Scientist: An isoleucine stands out at this site, in a short loop just past a helix of the target, a putative HsdR-family type I site-specific deoxyribonuclease from Bacillaceae.
The target sequence is: MIPNRLQYPFYQLFQQLLPDEEHKDAIDALTHLVTDIIAEESLAIDWVNKEDVKREMRKKIKKQLRASIIPKDQLESVTQQIMSLAMVHYKR
The starting nanobody, numbered sequentially rather than by an antibody scheme, is: QVQLQESGGGLVQAGGSLRLSCAASGSISRILSMGWYRQAPGKQRELVAVIFLSAKRYADSVKGRFTISRDNAKNTVYLQMDSLRPEDTAVYYCNANGASKNVEEYWGQGTQVTVSS

Folding the sequences together gives this model.
Amino acid sequence: MIPNRLQYPFYQLFQQLLPDEEHKDAIDALTHLVTDIIAEESLAIDWVNKEDVKREMRKKIKKQLRASIIPKDQLESVTQQIMSLAMVHYKR
Amino acid sequence: QVQLQESGGGLVQAGGSLRLSCAASGSISRILSMGWYRQAPGKQRELVAVIFLSAKRYADSVKGRFTISRDNAKNTVYLQMDSLRPEDTAVYYCNANGASKNVEEYWGQGTQVTVSS
């Protein structure tokens, strides 16, 4: 994939987590899946200040990562990194 | 809607092999990952193997003995289980997850694998 400006930080995160050549398709899919969740959940007005919206977003992201190839012991850390990126890049 | 049907379980002697199959039907274009979990009596269900597009992951306990594969034309996932041990005795469940924003999760009914010493 060629990630757009909003997708690129997530694409880079997954590239760092999954450096092997065989994981290119997984990186593309995870980037799309995660940014689709964030795009939908971030439509709420002022969502970065709304705990219920952040909690739902985090839940959906973590469930998607658990269903992929991300190791279980990295799920919380990766989810938090994604949430931090979302709050910076999808604030608007 | 996705339905998962497992097959291939049974009784086998230690050191033997089995091949599990899981056929998916229904809204198949929504499935992005498929995998196998197992649950032994008195234990929690644990991941055995998952295939996510071309990427594969295995539980440490089965690495080198089990191989997951997927036939996209048949929408079927396989688990080749070699060098079976009594510790592999469990009900094996097929799992599939959709590539939707709501992350739909599907499970089969399970197939028993019993490895005798």
């Amino acid at each position: 994939m060629i990630p757009n400006r909003l997708q690129y930080p997530f694409y880079q995160l997954f590239q760092q987590l999954l450096p092997d050549e065989e994981h290119k398709d997984a990186i593309d899919a995870l980037t799309h899946l995660v940014t689709d969740i964030i795009a939908e959940e971030s439509l709420a007005i002022d969502w970065v200040n709304k705990e219920d919206v952040k909690r739902e977003m985090r839940k959906k992201i973590k469930k998607q990562l658990r269903a992929s190839i991300i190791p279980k012991d990295q799920l919380e850390s990766v989810t938090q990194q994604i949430m931090s990126l979302a709050m910076v890049h999808y604030k608007r | 809607q996705v339905q998962l049907q497992e097959s291939g379980g049974g009784l086998v002697q230690a050191g033997g092999s089995l091949r599990l199959s899981c056929a998916a039907s229904g809204s198949i274009s929504r499935i992005l990952s498929m995998g196998w979990y197992r649950q032994a009596p008195g234990k929690q269900r644990e991941l055995v193997a998952v295939i996510f597009l071309s990427a594969k992951r295995y539980a440490d306990s089965v690495k080198g003995r089990f191989t997951i594969s997927r036939d996209n034309a048949k929408n079927t996932v396989y688990l080749q289980m070699d060098s079976l041990r009594p510790e592999d005795t469990a009900v094996y469940y097929c799992n599939a997850n959709g590539a939707s924003k709501n992350v739909e999760e599907y499970w089969g009914q399970g197939t028993q694998v019993t490895v005798s010493s």
How do they meet?

Colleague: That isoleucine, the target's I69, touches the binder's CDR2, which also covers the helix around target A26. CDR1 and CDR3 both reach target A67. The structures and binding effects, however believable, are computed rather than measured.

Scientist: Call the best design so far the template. What does S33I+V103G do to it?

Colleague: The modelled interface deteriorates. In the template, S33 in CDR1 hydrogen-bonds to the target's A67 backbone, while V103 in CDR3 lies against target K63 and Q64. The substitutions remove a hydroxyl and a nonpolar side chain, and the candidate cannot be placed reliably. Either loss could be responsible.

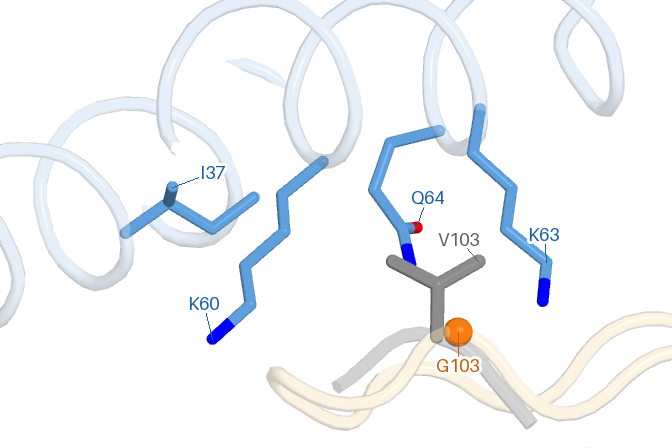
V103G is shown near target K60, K63 and Q64, with the old side chain gray, the new residue orange and the target blue. The close-ups each come from a single predicted structure, whose polar contacts are dashed; a bond that most other predictions lack is treated as absent in the text.

Scientist: What about A55S in CDR2?

Colleague: It outperforms in silico and becomes the template. Alanine only touches target I69. Serine keeps that contact and hydrogen-bonds to target H23 and the E22 backbone, so a small hydroxyl seems to suit this polar edge. Binder R57 also gains a hydrogen bond to the I69 backbone, though binder K101 loses its salt bridge with target E40.

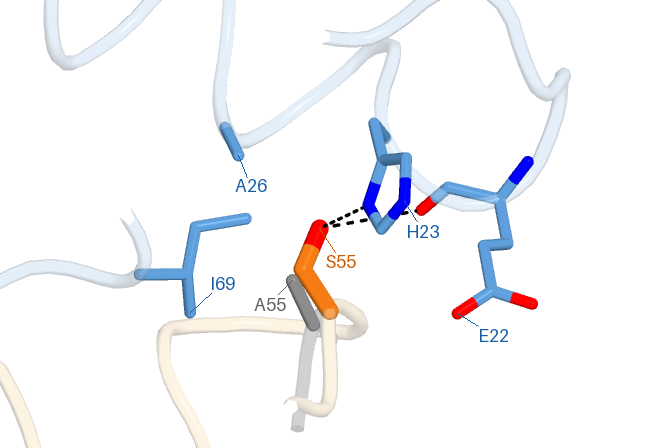
A55S is shown with target E22, H23, A26 and I69.

Scientist: And V50S+R57H, both in CDR2?

Colleague: Predicted binding is weaker. Binder V50 and R57 both rest on target I69, and R57 also reaches P71. Serine offers less nonpolar surface and histidine less reach, which may leave this loop poorly covered, but the candidate's pose is too uncertain to tell.

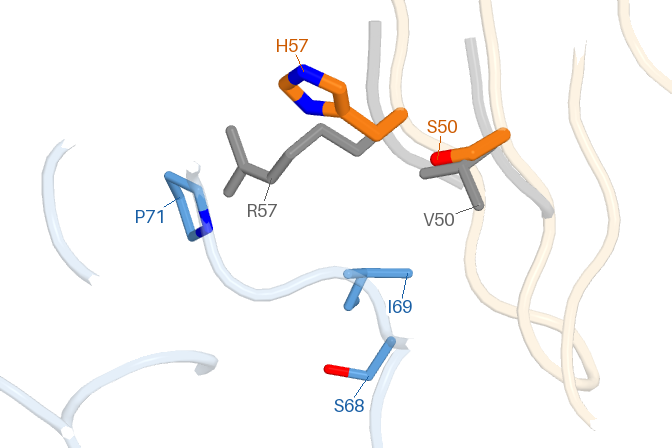
R57H and V50S are shown beside target S68, I69 and P71.

Scientist: How does S33P+F52I+S54D+S55Y fare?

Colleague: It is a far poorer predicted binder, with no dependable pose. All three binder serines hydrogen-bond to the target in the template, and F52 in CDR2 spans target A26, A29, L30, S68 and I69. So much changes that no single substitution can be blamed.

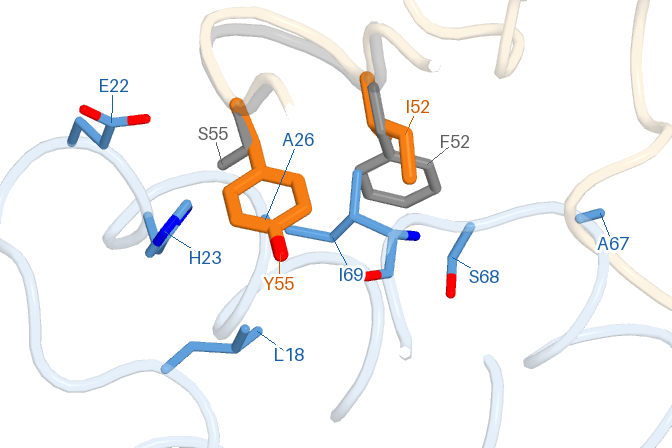
F52I and S55Y are laid onto the earlier design's pose, near target E22, H23, A26 and I69.

Scientist: What happens with F52N+R57S?

Colleague: The modelled interface deteriorates sharply, and the binder's position is unresolved. Small polar side chains replace the ring lying between the target's helix and loop and the arginine lying along that loop. Lost coverage is a plausible cause, though the two effects cannot be separated.

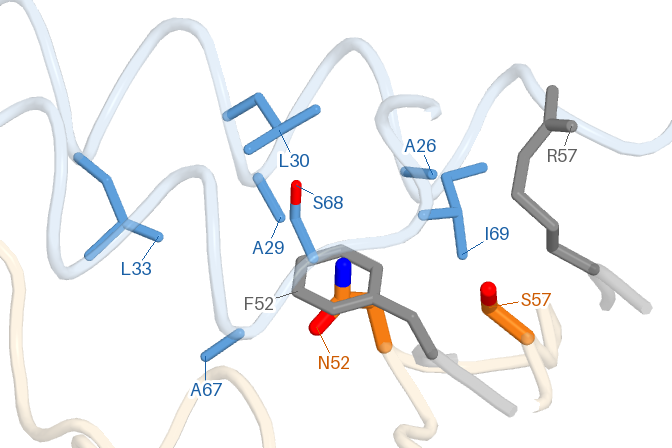
F52N and R57S are shown with target A26, A29, L30, S68 and I69.

Scientist: What does N97Y+N102D do in CDR3?

Colleague: Predicted binding is much stronger, and this becomes the template. Binder N97 touches only target A67, whereas tyrosine also lies against R66. Binder N102 has no lasting contact, whereas aspartate forms a salt bridge with target K63. CDR1 also engages target A67 and S68 more closely, although a few contacts go, including the bond from binder S55 to target E22. Both substitutions look useful, but their shares are unknown.

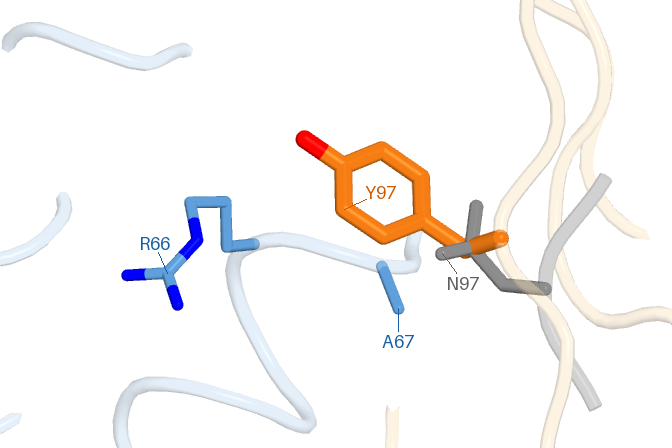
N97Y is shown beside target R66 and A67.

Scientist: And L53F in CDR2?

Colleague: Predicted binding is about the same, so the template stays. Leucine touches target D25, and the larger ring adds A29. Binder S54 gains hydrogen bonds with D25, but CDR1 loses some contact with target A67 and S68. The gains and losses may cancel.

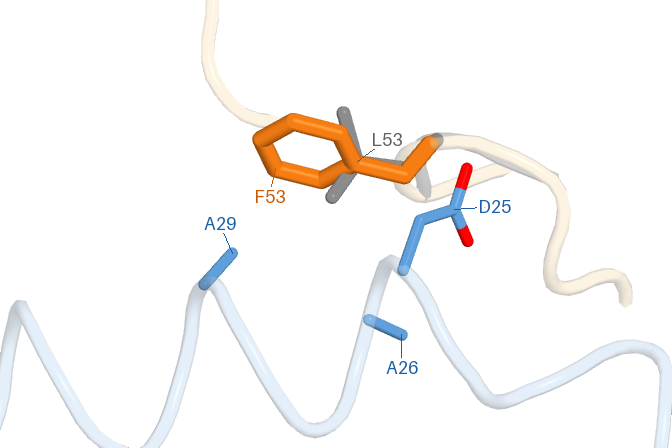
L53F is shown with target D25, A26 and A29.

Scientist: What about R30L in CDR1?

Colleague: It performs comparably in silico and is not kept. The arginine only grazes target L33, and leucine finds no consistent partner, suggesting a peripheral position. A new hydrogen bond from binder Y37 to target K72 brings no evident benefit.

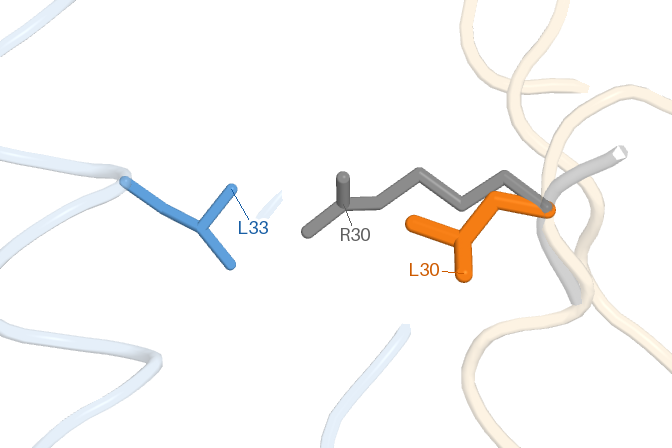
R30L is shown near target L33.

Scientist: And A99L in CDR3?

Colleague: The modelled interface holds level, and the template stands. Alanine makes no steady contact and leucine merely brushes target Q64, probably burying too little surface to matter.

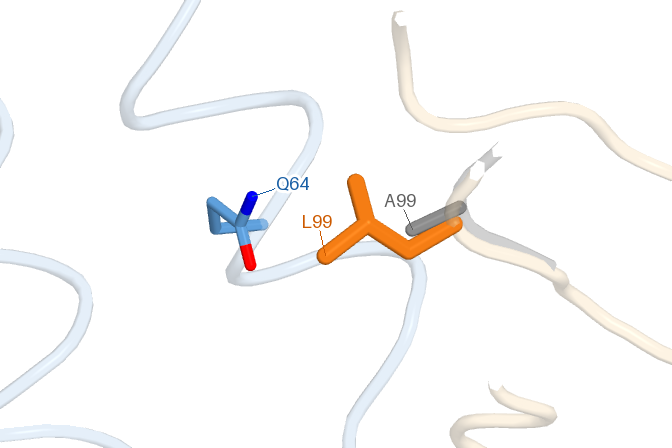
A99L is shown near target Q64.

Scientist: How does S33Y+S55R fare?

Colleague: It underperforms heavily in silico. The binder adopts a different pose, with Y33 against target P3, R5 and Y8, and R55 by target M1 and I2, close to the like charge of K24. The serines' hydrogen bonds to target A67 and H23 are gone. Perhaps the original pose lacks room for one or both larger side chains.

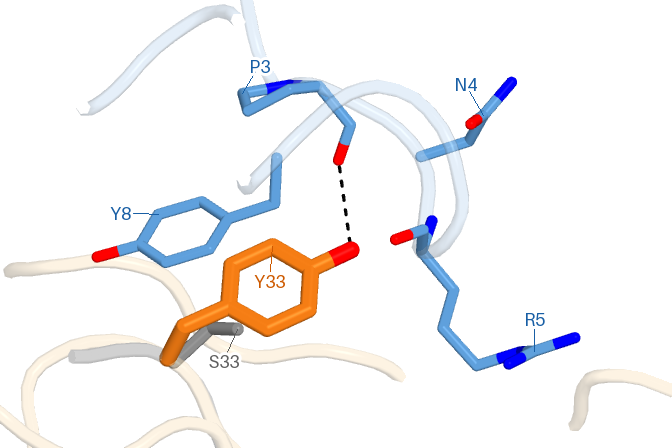
S33Y is shown with the old binder laid onto the new pose, near target P3, N4, R5 and Y8.

Scientist: What does Y97R do?

Colleague: Predicted binding is much weaker. Arginine still touches target A67 but loses R66, and CDR1 gives up some contact with target A67 and S68. The ring's fit against R66 probably matters, and a positive charge beside that arginine may add a penalty.

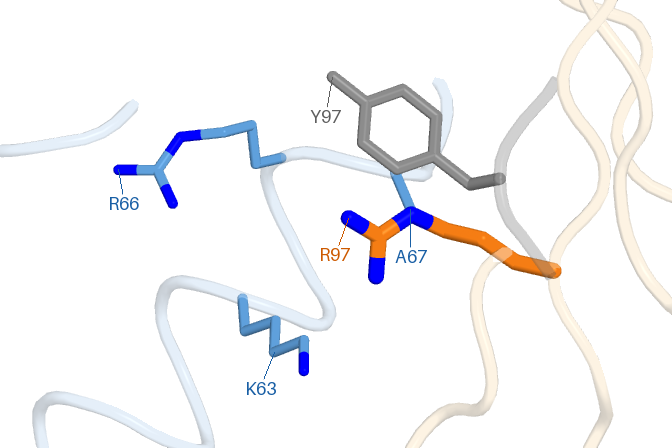
Y97R is shown with target K63, R66 and A67.

Scientist: And L32Y+S55L?

Colleague: That candidate is a much poorer predicted binder. In CDR1, position 32 trades target A67 for L33 and Q64, hydrogen-bonding to the latter. Binder L55 still touches target H23 and I69 but cannot make serine's hydrogen bond. The pose shifts, and binder S54 loses its bond to target E22. Extra bulk at either position could be responsible.

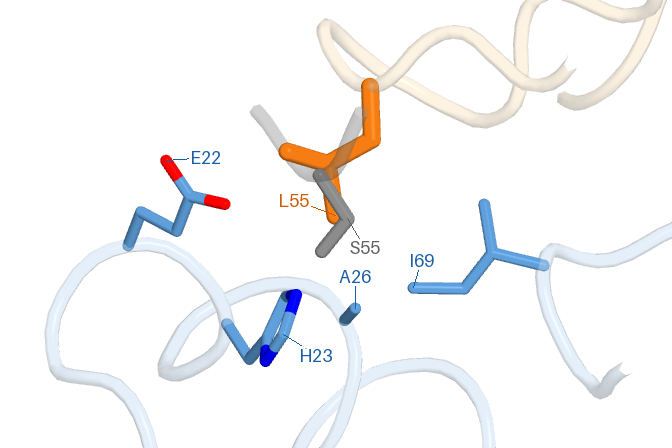
S55L is shown with target E22, H23, A26 and I69.

Scientist: What about Y97E?

Colleague: The modelled interface deteriorates greatly. Glutamate keeps the contact with target A67 and forms a salt bridge with R66, but binder D102 loses its bridge to target K63, and binder S33 loses some contacts. Since both charges fare badly at 97, the tyrosine's broad ring seems more valuable than charge pairing.

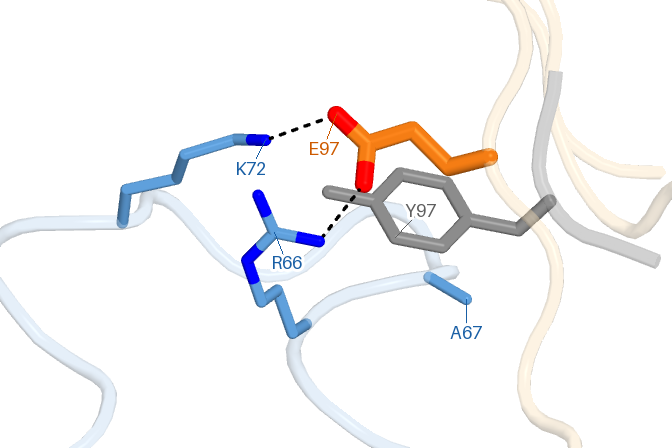
Y97E is shown with target R66, A67 and K72.

Scientist: How does F52Y+A99L compare?

Colleague: Predicted binding is essentially unchanged, so the template remains. Binder Y52 keeps phenylalanine's contacts with target A26, S68 and I69 but drops A29, and binder L99 has no stable partner. The added hydroxyl appears to be tolerated.

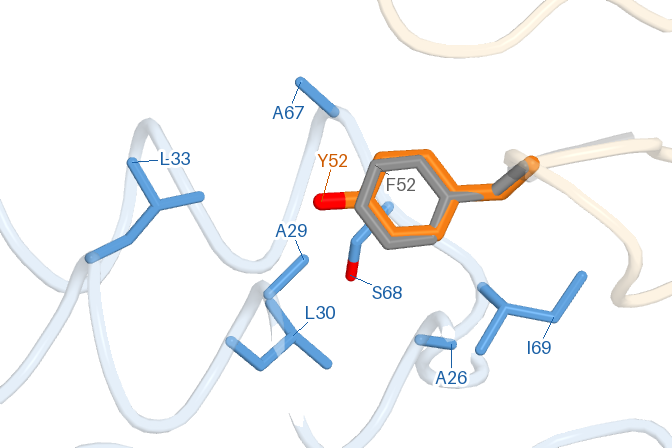
F52Y is shown with target A26, A29, L30, S68 and I69.

Scientist: And I28T+F52Y+L53F+A99L?

Colleague: It is a better predicted binder and becomes the template. Binder Y52 gives up target A29 but adds L30 and A67, while F53 covers D25 and A29. Binder S54 switches its hydrogen bond from target E22 to D25. L99 only skims the target, and position 28 in CDR1 has no steady contact before or after. The neighbouring rings may complement each other, since neither helps in its earlier candidate, but I28T is never tested alone, so the credit belongs to the combination.

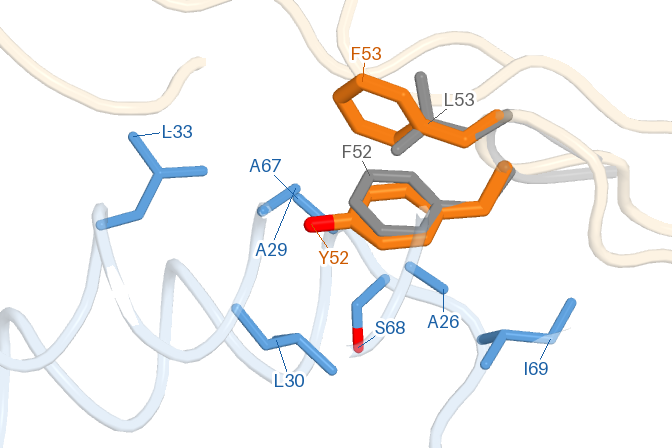
F52Y and L53F are shown with target A26, A29, L30, A67, S68 and I69.

Scientist: What does L32F+K56R+Y97G+D102Y do?

Colleague: It underperforms by a wide margin in silico, with no trustworthy pose. In the template, binder L32 touches target A67, and the backbone of K56 in CDR2 hydrogen-bonds to target E22. Losing the ring at 97 and the acid that pairs with target K63 could explain the drop, but nothing is isolated.

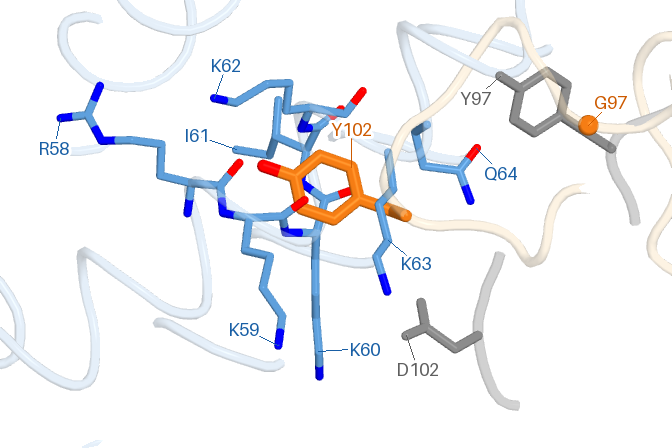
D102Y and Y97G are laid onto the earlier design's pose, near target K59, K60, K63 and Q64.

Scientist: Which design is best overall?

Colleague: The one carrying I28T+F52Y+L53F+A55S+N97Y+A99L+N102D. Its interface is modelled with confidence, and its predicted binding is much stronger than at the start.
Its sequence is: QVQLQESGGGLVQAGGSLRLSCAASGSTSRILSMGWYRQAPGKQRELVAVIYFSSKRYADSVKGRFTISRDNAKNTVYLQMDSLRPEDTAVYYCNAYGLSKDVEEYWGQGTQVTVSS

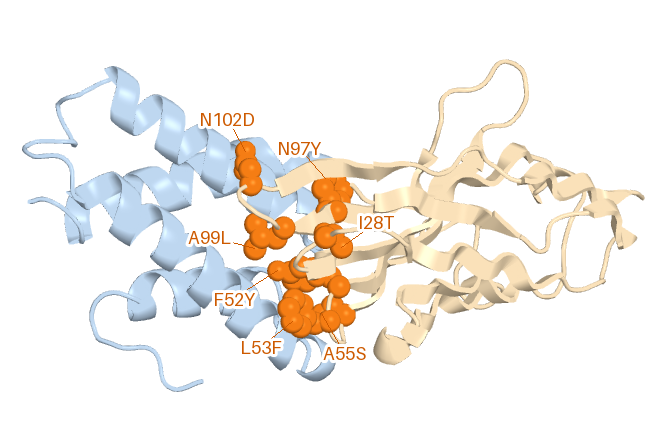
The final complex is shown with the target pale blue, the binder pale orange and side chains that differ from the start as orange spheres.

Scientist: So what does this target want from a binder?

Colleague: The predictions favor aromatic rings at binder positions 52 and 53, covering the target's helix from D25 to L30, with 52 reaching across to I69. They favor tyrosine at 97 against target R66 and A67, and a small hydrogen-bonding serine at 55 beside target H23. The best design also has serines at 33 and 54, R57 along the target's loop, and D102 and V103 at target K63, though these are only tested in combinations. Substitutions at 30 or 99 alone make little difference. The predictions argue against a charge at 97 and, less certainly, against bulk at 32, 33 or 55, or shrinking the side chains that cover target I69.